# Changing a minibinder against an Exiguobacterium histidine phosphatase family protein

The target is a histidine phosphatase family protein from Exiguobacterium.

Target sequence: MTTIYFVRHAESPKTDLSERTRGLTDAGQMAAARVSRFLTTEKIDFFYSSPYQRSLLTIEGAARSLGQAIRIDENLRECVFSGQNQTMPQTDVYPLVRQMFADHTFSHDGSETFRSCQHRGIKILMAILQEHEGKRIVIGTHGMIMTAMLHHFDAMYDFYFLQQTTKPDIYKLQFKNTELVLISKHPLHLQN

Starting binder sequence: MIEFRDEEERMVFERFLEFVERYGKRGRIEVEVIYEGEEYVEYLFYDDGEPVATLRLPYERDII

A model of the two together, with the target as the first chain:
């Protein structure tokens, strides 16, 4: 059994700045501390992350506490919603995301497609599973790409599933080779 | 009986319930509305009497 912890990043400020560089809110920093308290008890062997600052900041406390480096992979970055790599307002991104789930080949104004986002996420996930069989791995990533990767295993992980996820959120996945055999959500809101 | 504000809220709740029902439970999930206010509604899910999950649904969409 190989164990994957998908970690959706904590709350980040909505700004006109680059998607790569926006960090966490004060509330997001506090929630990242809760993520660290959980992950340090899980005997994590390896840390992977999106290159985006908000993802790195969410898991770096756990990685530092365990004396682990974070392996950065571009394939773990959020779905690209525009060709400008800038934060998109929620009123614009919401209908775009709805359409991307409804039509996996849809693209608008330089956005990725759902299929492209899913493909690159699954590519890195499969590489991690093949390299680290029997290990426990944290993967810091984002809401859309996380849901797209889960969707590969079961179509129930769709637009409505994405809407219930939180910032941060942790899903523990157990694999037999490349087959997903168990998934659970860590109840961060019930954690003291 | 839980009442939803619209079809989308119902779909999100039902997808989360389907997810909760999948992991390691003995087939009995109970749900309690623990908050309903101006900005969000919050549910607490029990598996055989043990609290196992919460679902907070903000009325404003914030999915990315």
């Amino acid at each position: 059994m190989t164990t994957i912890y998908f970690v959706r990043h904590a709350e980040s400020p909505k700004t006109d700045l680059s998607e790569r560089t926006r960090g966490l809110t004060d509330a997001g920093q506090m929630a990242a501390a809760r993520v660290s308290r959980f992950l340090t008890t899980e005997k994590i062997d390896f840390f992977y992350s999106s290159p985006y600052q908000r993802s790195l900041l969410t898991i770096e406390g756990a990685a530092r506490s365990l004396g682990q480096a974070i392996r950065i992979d571009e394939n773990l970055r959020e779905c690209v919603f525009s060709g400008q790599n800038q934060t998109m307002p929620q009123t614009d991104v919401y209908p775009l995301v709805r359409q991307m789930f409804a039509d996996h080949t849809f693209s608008h104004d330089g956005s990725e497609t759902f299929r492209s986002c899913q493909h690159r996420g699954i590519k890195i996930l499969m590489a991690i599973l093949q390299e680290h069989e029997g290990k426990r791995i944290v993967i810091g990533t984002h809401g859309m790409i996380m849901t797209a990767m889960l969707h590969h295993f079961d179509a129930m992980y769709d637009f409505y599933f994405l809407q219930q996820t939180t910032k941060p959120d942790i899903y523990k996945l157990q694999f037999k080779n490349t087959e997903l055999v168990l998934i659970s959500k860590h109840p961060l809101h019930l954690q003291n | 009986m839980i009442e939803f504000r619209d079809e989308e809220e119902r779909m999100v709740f039902e997808r989360f319930l389907e997810f909760v029902e999948r992991y390691g439970k003995r087939g009995r999930i109970e749900v309690e509305v623990i908050y309903e206010g101006e900005e969000y509604v919050e549910y607490l899910f029990y598996d055989d009497g043990e609290p196992v999950a919460t679902l907070r649904l903000p009325y404003e969409r914030d999915i990315i």

All structures and binding changes here are a computational model's predictions, not experimental observations.

## The first helix and the tail

Round 1: what happens when the binder's glutamate 8, in its first helix, changes to aspartate?

Prediction: binding is improved, and this becomes the working design. The shorter acid keeps its salt bridge to the target's Arg98, hydrogen bond to Tyr94 and packing against Tyr160, but no longer reaches Gln163. It may fit more comfortably, though the contacts alone do not explain the gain.

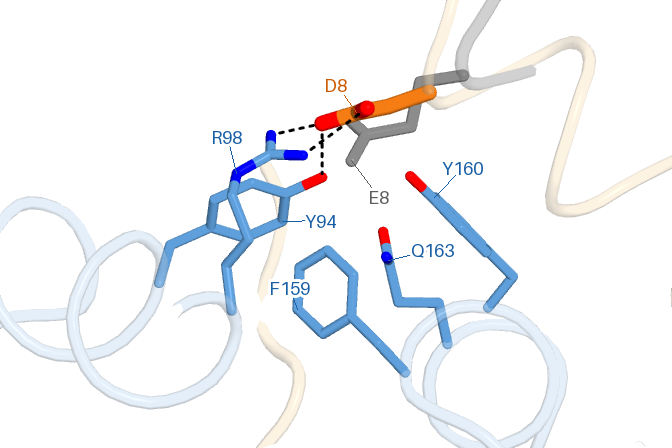
Glutamate 8 to aspartate near the target's Tyr94, Arg98 and Tyr160, with the old side chain gray, the new one orange and target residues blue. Each close-up shows one of several predicted models, with close polar atoms joined by dashes; the discussion ignores those that don't recur across predictions.

Round 2: what about arginine 22 to tyrosine in the helix, with isoleucine 64 to valine at the tail's tip?

Prediction: the binder is less likely to bind, so neither change stays. Tyr22 trades a salt bridge with the target's Asp154 and packing on Met156 for contact with Ile183. The smaller Val64 loses the target's Val97 and a backbone hydrogen bond to Lys14. Either change could be responsible.

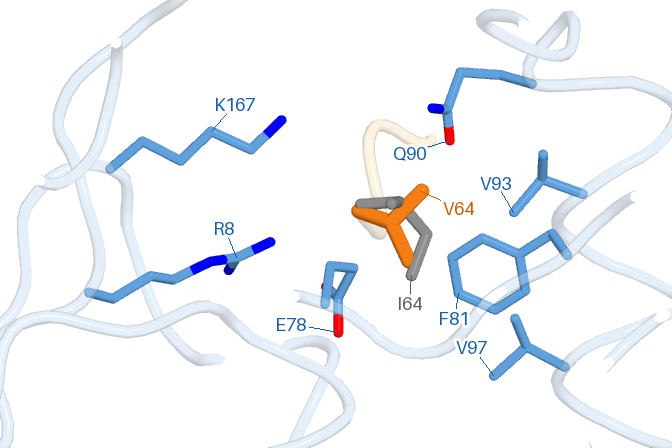
Isoleucine 64 to valine, with the target's Phe81, Val93, Val97 and Lys167.

Round 3: how do glutamate 18 to tryptophan and glutamate 21 to lysine, both in the helix, fare?

Prediction: binding is improved, and both join the working design. Glu18 touched only the target's Met156, whereas the broad tryptophan ring also covers Asp154 and Tyr157. Position 21 makes no lasting contact either way. Wider packing is a plausible cause, but so is removing negative charge near an acidic target loop.

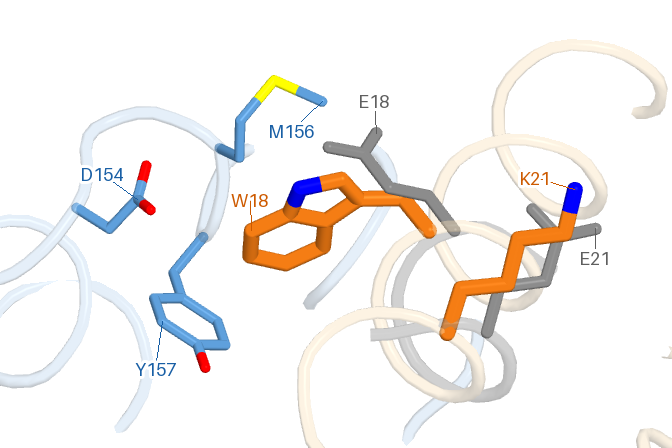
Glutamate 18 to tryptophan and glutamate 21 to lysine, with the target's Asp154, Met156 and Tyr157.

## The strands and the helix face

Round 4: what follows from glutamate 42 to glutamine and threonine 54 to isoleucine, in the second and third strands?

Prediction: binding is essentially unchanged, and the working design stands. Gln42 loses a faint contact with the target's His189, while the more hydrophobic Ile54 keeps His189 and adds Leu190. Extra packing here brings no evident net benefit.

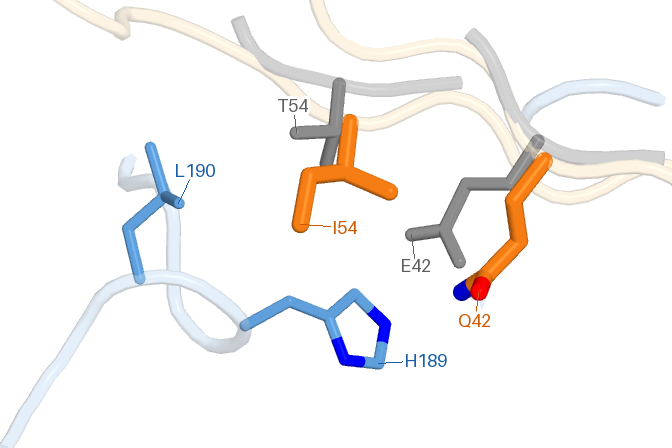
Threonine 54 to isoleucine and glutamate 42 to glutamine, with the target's His189 and Leu190.

Round 5: how does the binder take arginine 15 to tyrosine, mid-helix, with isoleucine 64 to glutamate?

Prediction: binding is greatly reduced, and both are dropped. Arg15 formed a salt bridge with the target's Asp158, hydrogen-bonded to the Met156 backbone and lay against Met156, Tyr160 and Phe161. Tyrosine retains only packing on Met156 and Tyr160. Glu64 leaves the target's hydrophobic Phe81, Val93 and Val97 for salt bridges with its Arg22 and Arg54, close to the like charge of its Glu19.

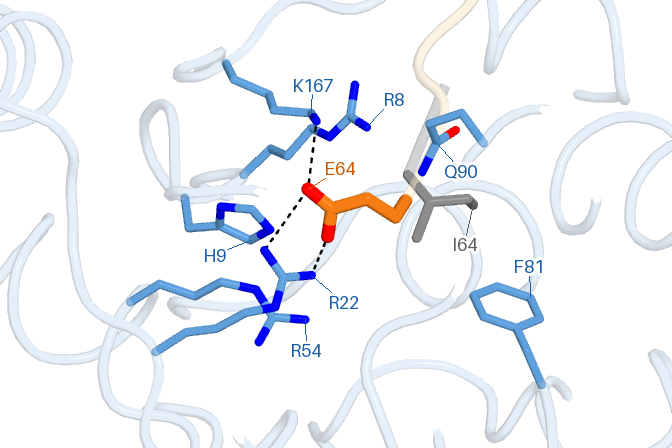
Isoleucine 64 to glutamate, with the target's Arg22, Arg54, Phe81 and Gln90.

Round 6: what if valine 12, in the helix, goes to arginine and leucine 55, in the third strand, to glutamate?

Prediction: the binder is much less likely to bind, and the pair is discarded. Arg12 keeps the target's Gln163 and Gln164 but loses Tyr160. Glu55 swaps packing on the target's Gln164 for a salt bridge with Lys185. The binder's Arg15 also loses its hydrogen bond to the target backbone, suggesting that charges at these packing positions unsettle the helix's fit.

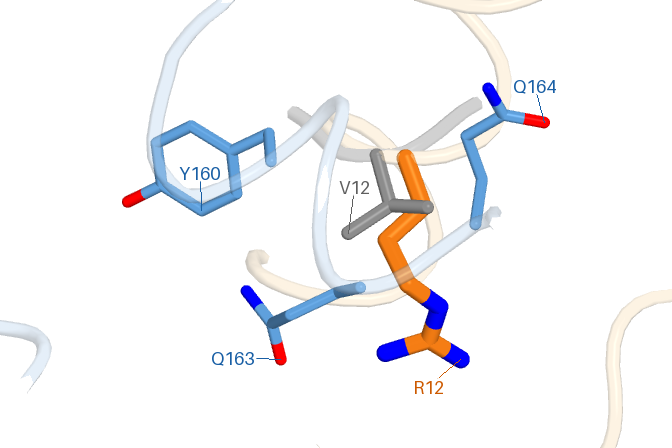
Valine 12 to arginine, with the target's Tyr160, Gln163 and Gln164.

Round 7: where do arginine 15 to glutamate and leucine 55 to isoleucine lead?

Prediction: binding falls sharply, so the working design stays. The model cannot place this binder reliably, leaving its new contacts unknown. An acid replacing the partner of the target's Asp158 could be repelled, though the branched Ile55 may also sit poorly against the target's Gln164.

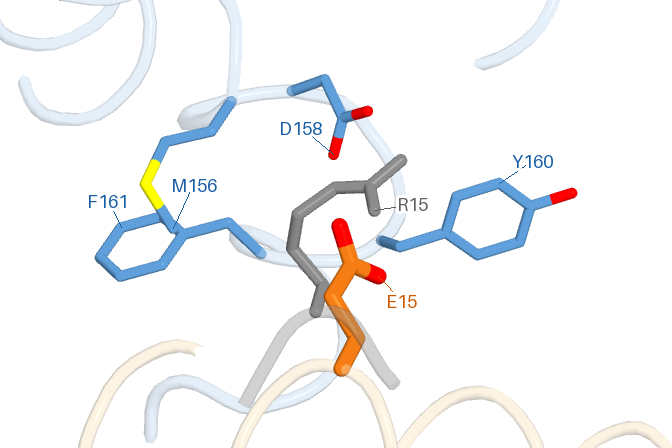
Arginine 15 to glutamate, with the target's Met156, Asp158, Tyr160 and Phe161.

Round 8: what does leucine 44 to isoleucine do in the second strand?

Prediction: binding is about the same, and the change is not kept. Neither side chain stays in touch with the target. The binder's Arg61 gains a hydrogen bond to the target's Tyr94, without apparent benefit.

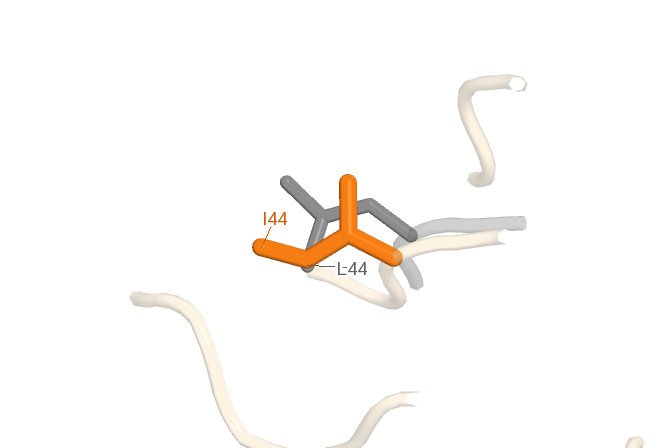
Leucine 44 to isoleucine, with no target residue near enough to draw.

## The helix and the closing loop

Round 9: what comes of arginine 15 to leucine with tyrosine 23 to tryptophan, at the helix's end?

Prediction: binding is strongly reduced, and neither is adopted. Leu15 still packs against the target's Tyr160 and Phe161 but can form neither the salt bridge nor the hydrogen bond. Position 23 shifts from the target's Ile183 to Lys185, and the binder's Trp18 loses the target's Asp154 and Tyr157. Hydrophobic contact alone may be insufficient at 15.

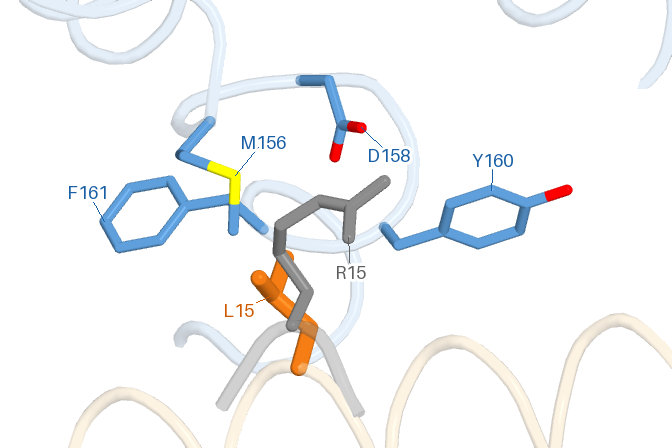
Arginine 15 to leucine, with the target's Met156, Asp158, Tyr160 and Phe161.

Round 10: how about glutamate 60 to asparagine, in the loop that forms the tail?

Prediction: binding is effectively unchanged, so Glu60 remains. Neither residue holds a contact with the target, which may be why the charge matters little.

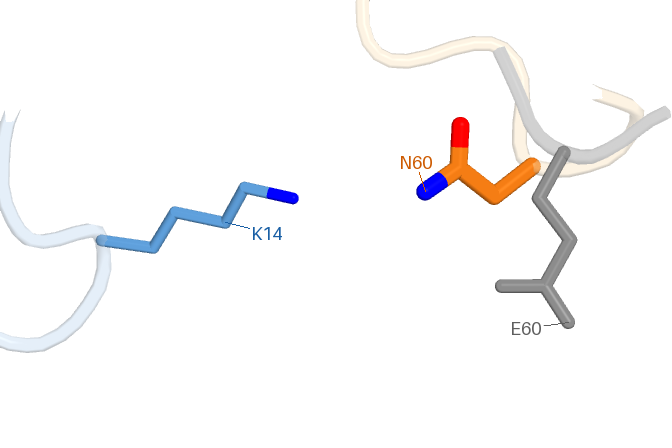
Glutamate 60 to asparagine, with the target's Lys14.

Round 11: what is the effect of arginine 15 to glutamine with isoleucine 64 to valine?

Prediction: the binder is far less likely to bind, and both are set aside. Gln15 preserves the hydrogen bond to the target's Met156 backbone and packing on Tyr160 and Phe161, but loses Asp158. Val64 again falls short of the target's Val97. The drop is larger than in round 2, which also had Val64, hinting that the charge at 15 matters.

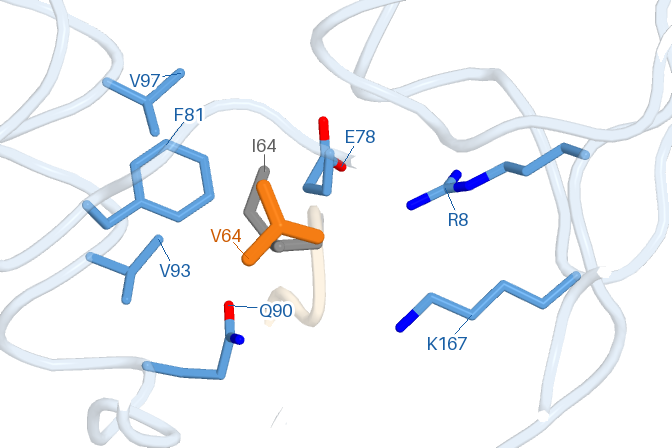
Isoleucine 64 to valine, with the target's Lys14, Phe81, Val93 and Val97.

Round 12: what happens with phenylalanine 19 to arginine in the helix and arginine 61 to tyrosine in the tail?

Prediction: binding drops steeply, and the working design is retained. Phe19 nestled among the target's Tyr157, Phe161, Tyr171, Ile183, Ser184 and Lys185; arginine reaches only Tyr157. Tyr61 keeps the target's Tyr94 but replaces a hydrogen bond to Gln163 with packing. Losing the ring from a largely hydrophobic pocket looks the likelier cause.

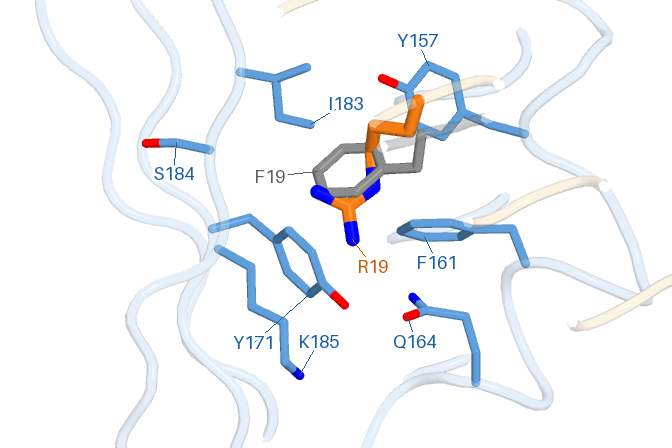
Phenylalanine 19 to arginine, with the target's Tyr157, Phe161, Tyr171 and Ile183.

Round 13: how does arginine 15 to histidine fare alongside arginine 61 to tyrosine?

Prediction: binding is reduced, and neither carries forward. His15 hydrogen-bonds to the target's Asp158 and packs on Met156 and Tyr160, but loses Phe161 and the backbone bond. Tyr61 touches only the target's Tyr94. Keeping a polar link to Asp158 may explain the milder drop than in other rounds changing Arg15, though the accompanying changes differ.

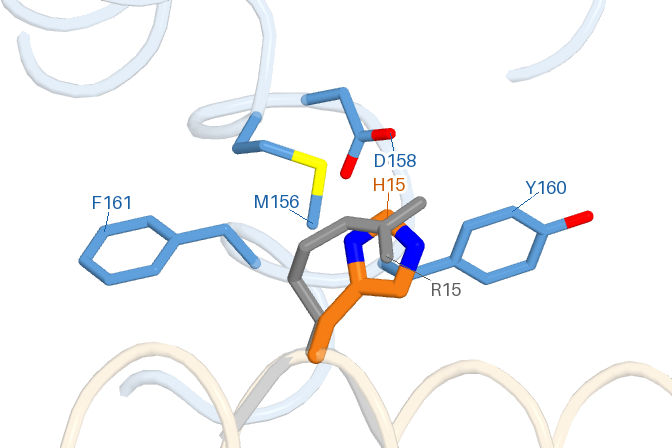
Arginine 15 to histidine, with the target's Met156, Asp158, Tyr160 and Phe161.

Round 14: what does isoleucine 64 to threonine do alone?

Prediction: binding is roughly unchanged, and Ile64 stays. Thr64 still packs against the target's Phe81 and Val93, losing Val97 and backbone bonds to Lys14 and Lys167 while gaining a hydrogen bond to Gln90. That bond may offset the losses; reaching Val97 does not appear essential.

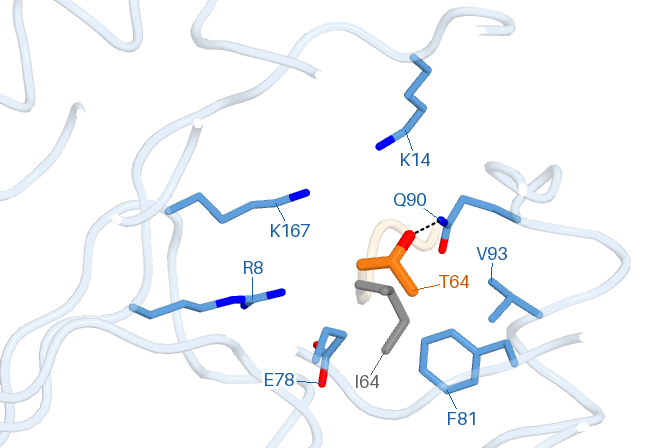
Isoleucine 64 to threonine, with the target's Phe81, Gln90, Val93 and Lys167.

## Along the first helix

Round 15: what about valine 12 to isoleucine, with glutamate 42 to alanine in the second strand?

Prediction: the binder is much less likely to bind, so both are left behind. Ile12 touches the same target residues as valine: Tyr160, Gln163 and Gln164. Ala42 loses a marginal contact with the target's His189. These contacts explain little, but the binder's Leu55 and Arg61 come away from the target, so extra bulk at 12 may shift the fit.

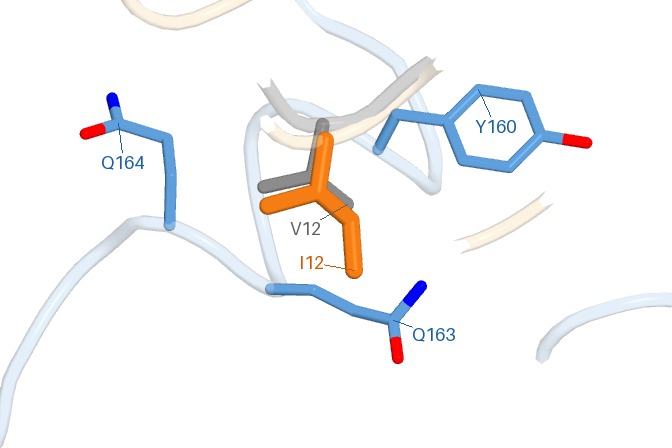
Valine 12 to isoleucine, with the target's Tyr160, Gln163 and Gln164.

Round 16: what follows from arginine 22 to threonine and, just past the helix, glycine 24 to threonine?

Prediction: binding is improved, and both enter the working design. Arg22 now only grazes the target's Asp154, and Thr22 brushes Ile183 instead. Position 24 has no lasting target contact in either form. The contacts do not account for the gain, which might reflect the binder's own conformation.

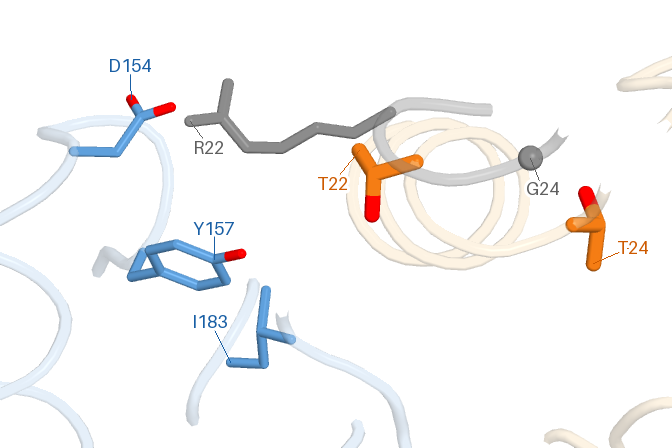
Arginine 22 to threonine and glycine 24 to threonine, with the target's Asp154, Tyr157 and Ile183.

Round 17: what if tryptophan 18 goes to glutamate and threonine 24 to glycine?

Prediction: binding is reduced, so Trp18 and Thr24 remain. Glu18 keeps the target's Met156 but gives up Asp154 and Tyr157, while position 24 still makes no lasting contact. This fits a useful role for the ring, although the flexible glycine could also contribute.

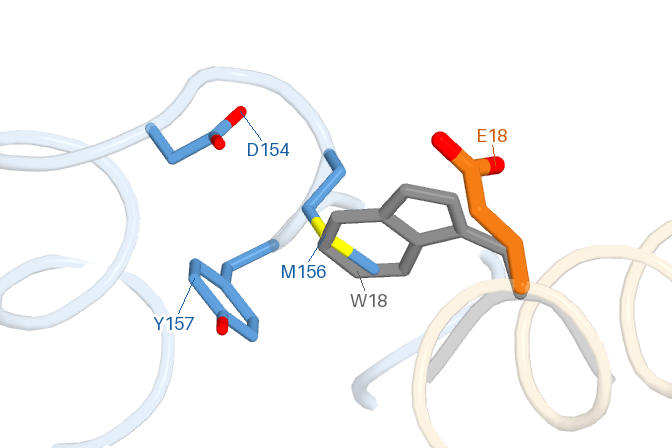
Tryptophan 18 to glutamate, with the target's Asp154, Met156 and Tyr157.

Round 18: what does phenylalanine 19 to arginine do alone?

Prediction: binding is greatly reduced, and Phe19 stays. Arginine loses the ring's packing across the target's pocket and merely skims Phe161. This change is enough by itself to cause a large predicted drop, probably because a flexible, charged side chain suits the hydrophobic lining poorly.

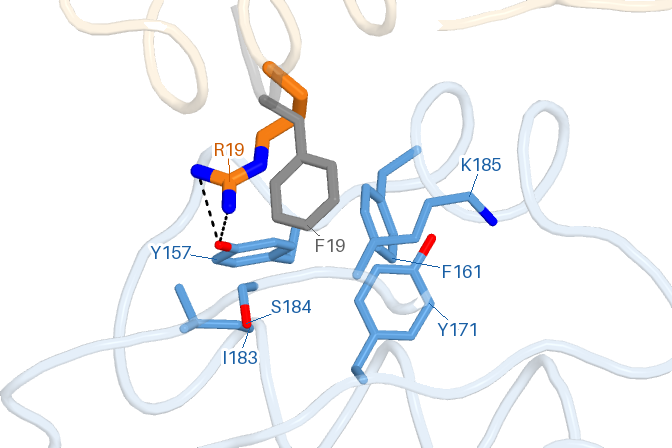
Phenylalanine 19 to arginine, with the target's Tyr157, Phe161, Tyr171 and Ile183.

## The whole interface

The best design comes from round 16 and carries Asp8, Trp18, Lys21, Thr22 and Thr24. Its predicted binding is greatly improved over the start, and the model is confident in its interface.

Final binder sequence: MIEFRDEDERMVFERFLWFVKTYTKRGRIEVEVIYEGEEYVEYLFYDDGEPVATLRLPYERDII

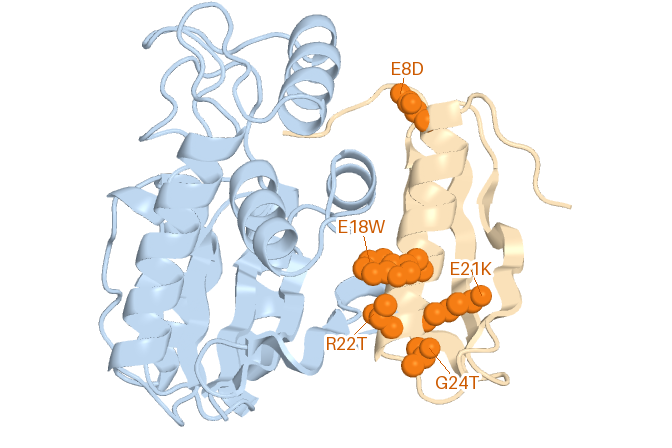
The final complex, with the target pale blue, the binder pale orange and side chains that differ from the start as orange spheres.

The predictions favor a binder whose helix lies along the target's residues 154 to 164. They favor phenylalanine at binder position 19, filling the pocket lined by the target's Tyr157, Phe161, Tyr171 and Ile183, and arginine at 15, pairing with the target's Asp158 and Met156 backbone. Every replacement of Arg15 fares worse, though each comes with another change.

Around these, the model prefers aspartate at binder position 8 beside the target's Arg98, compact valine at 12 against its Tyr160 and, less certainly, tryptophan at 18 over its Met156 and Tyr157. Leucine at 55 rests on the target's Gln164. In the tail, the binder's Asp62 pairs with the target's Lys14 and Lys167 and Ile63 packs on its Tyr94 and Val97, both untested, while isoleucine or threonine at 64 suits its Phe81 and Val93.

The predictions argue against arginine at 19 and, from paired changes, against losing the positive charge at 15, enlarging 12, or placing acids at 55 or 64. New salt bridges do not rescue the designs that give up this packing, and the conservative changes tried at 44, 54 and 60 offer no predicted gain.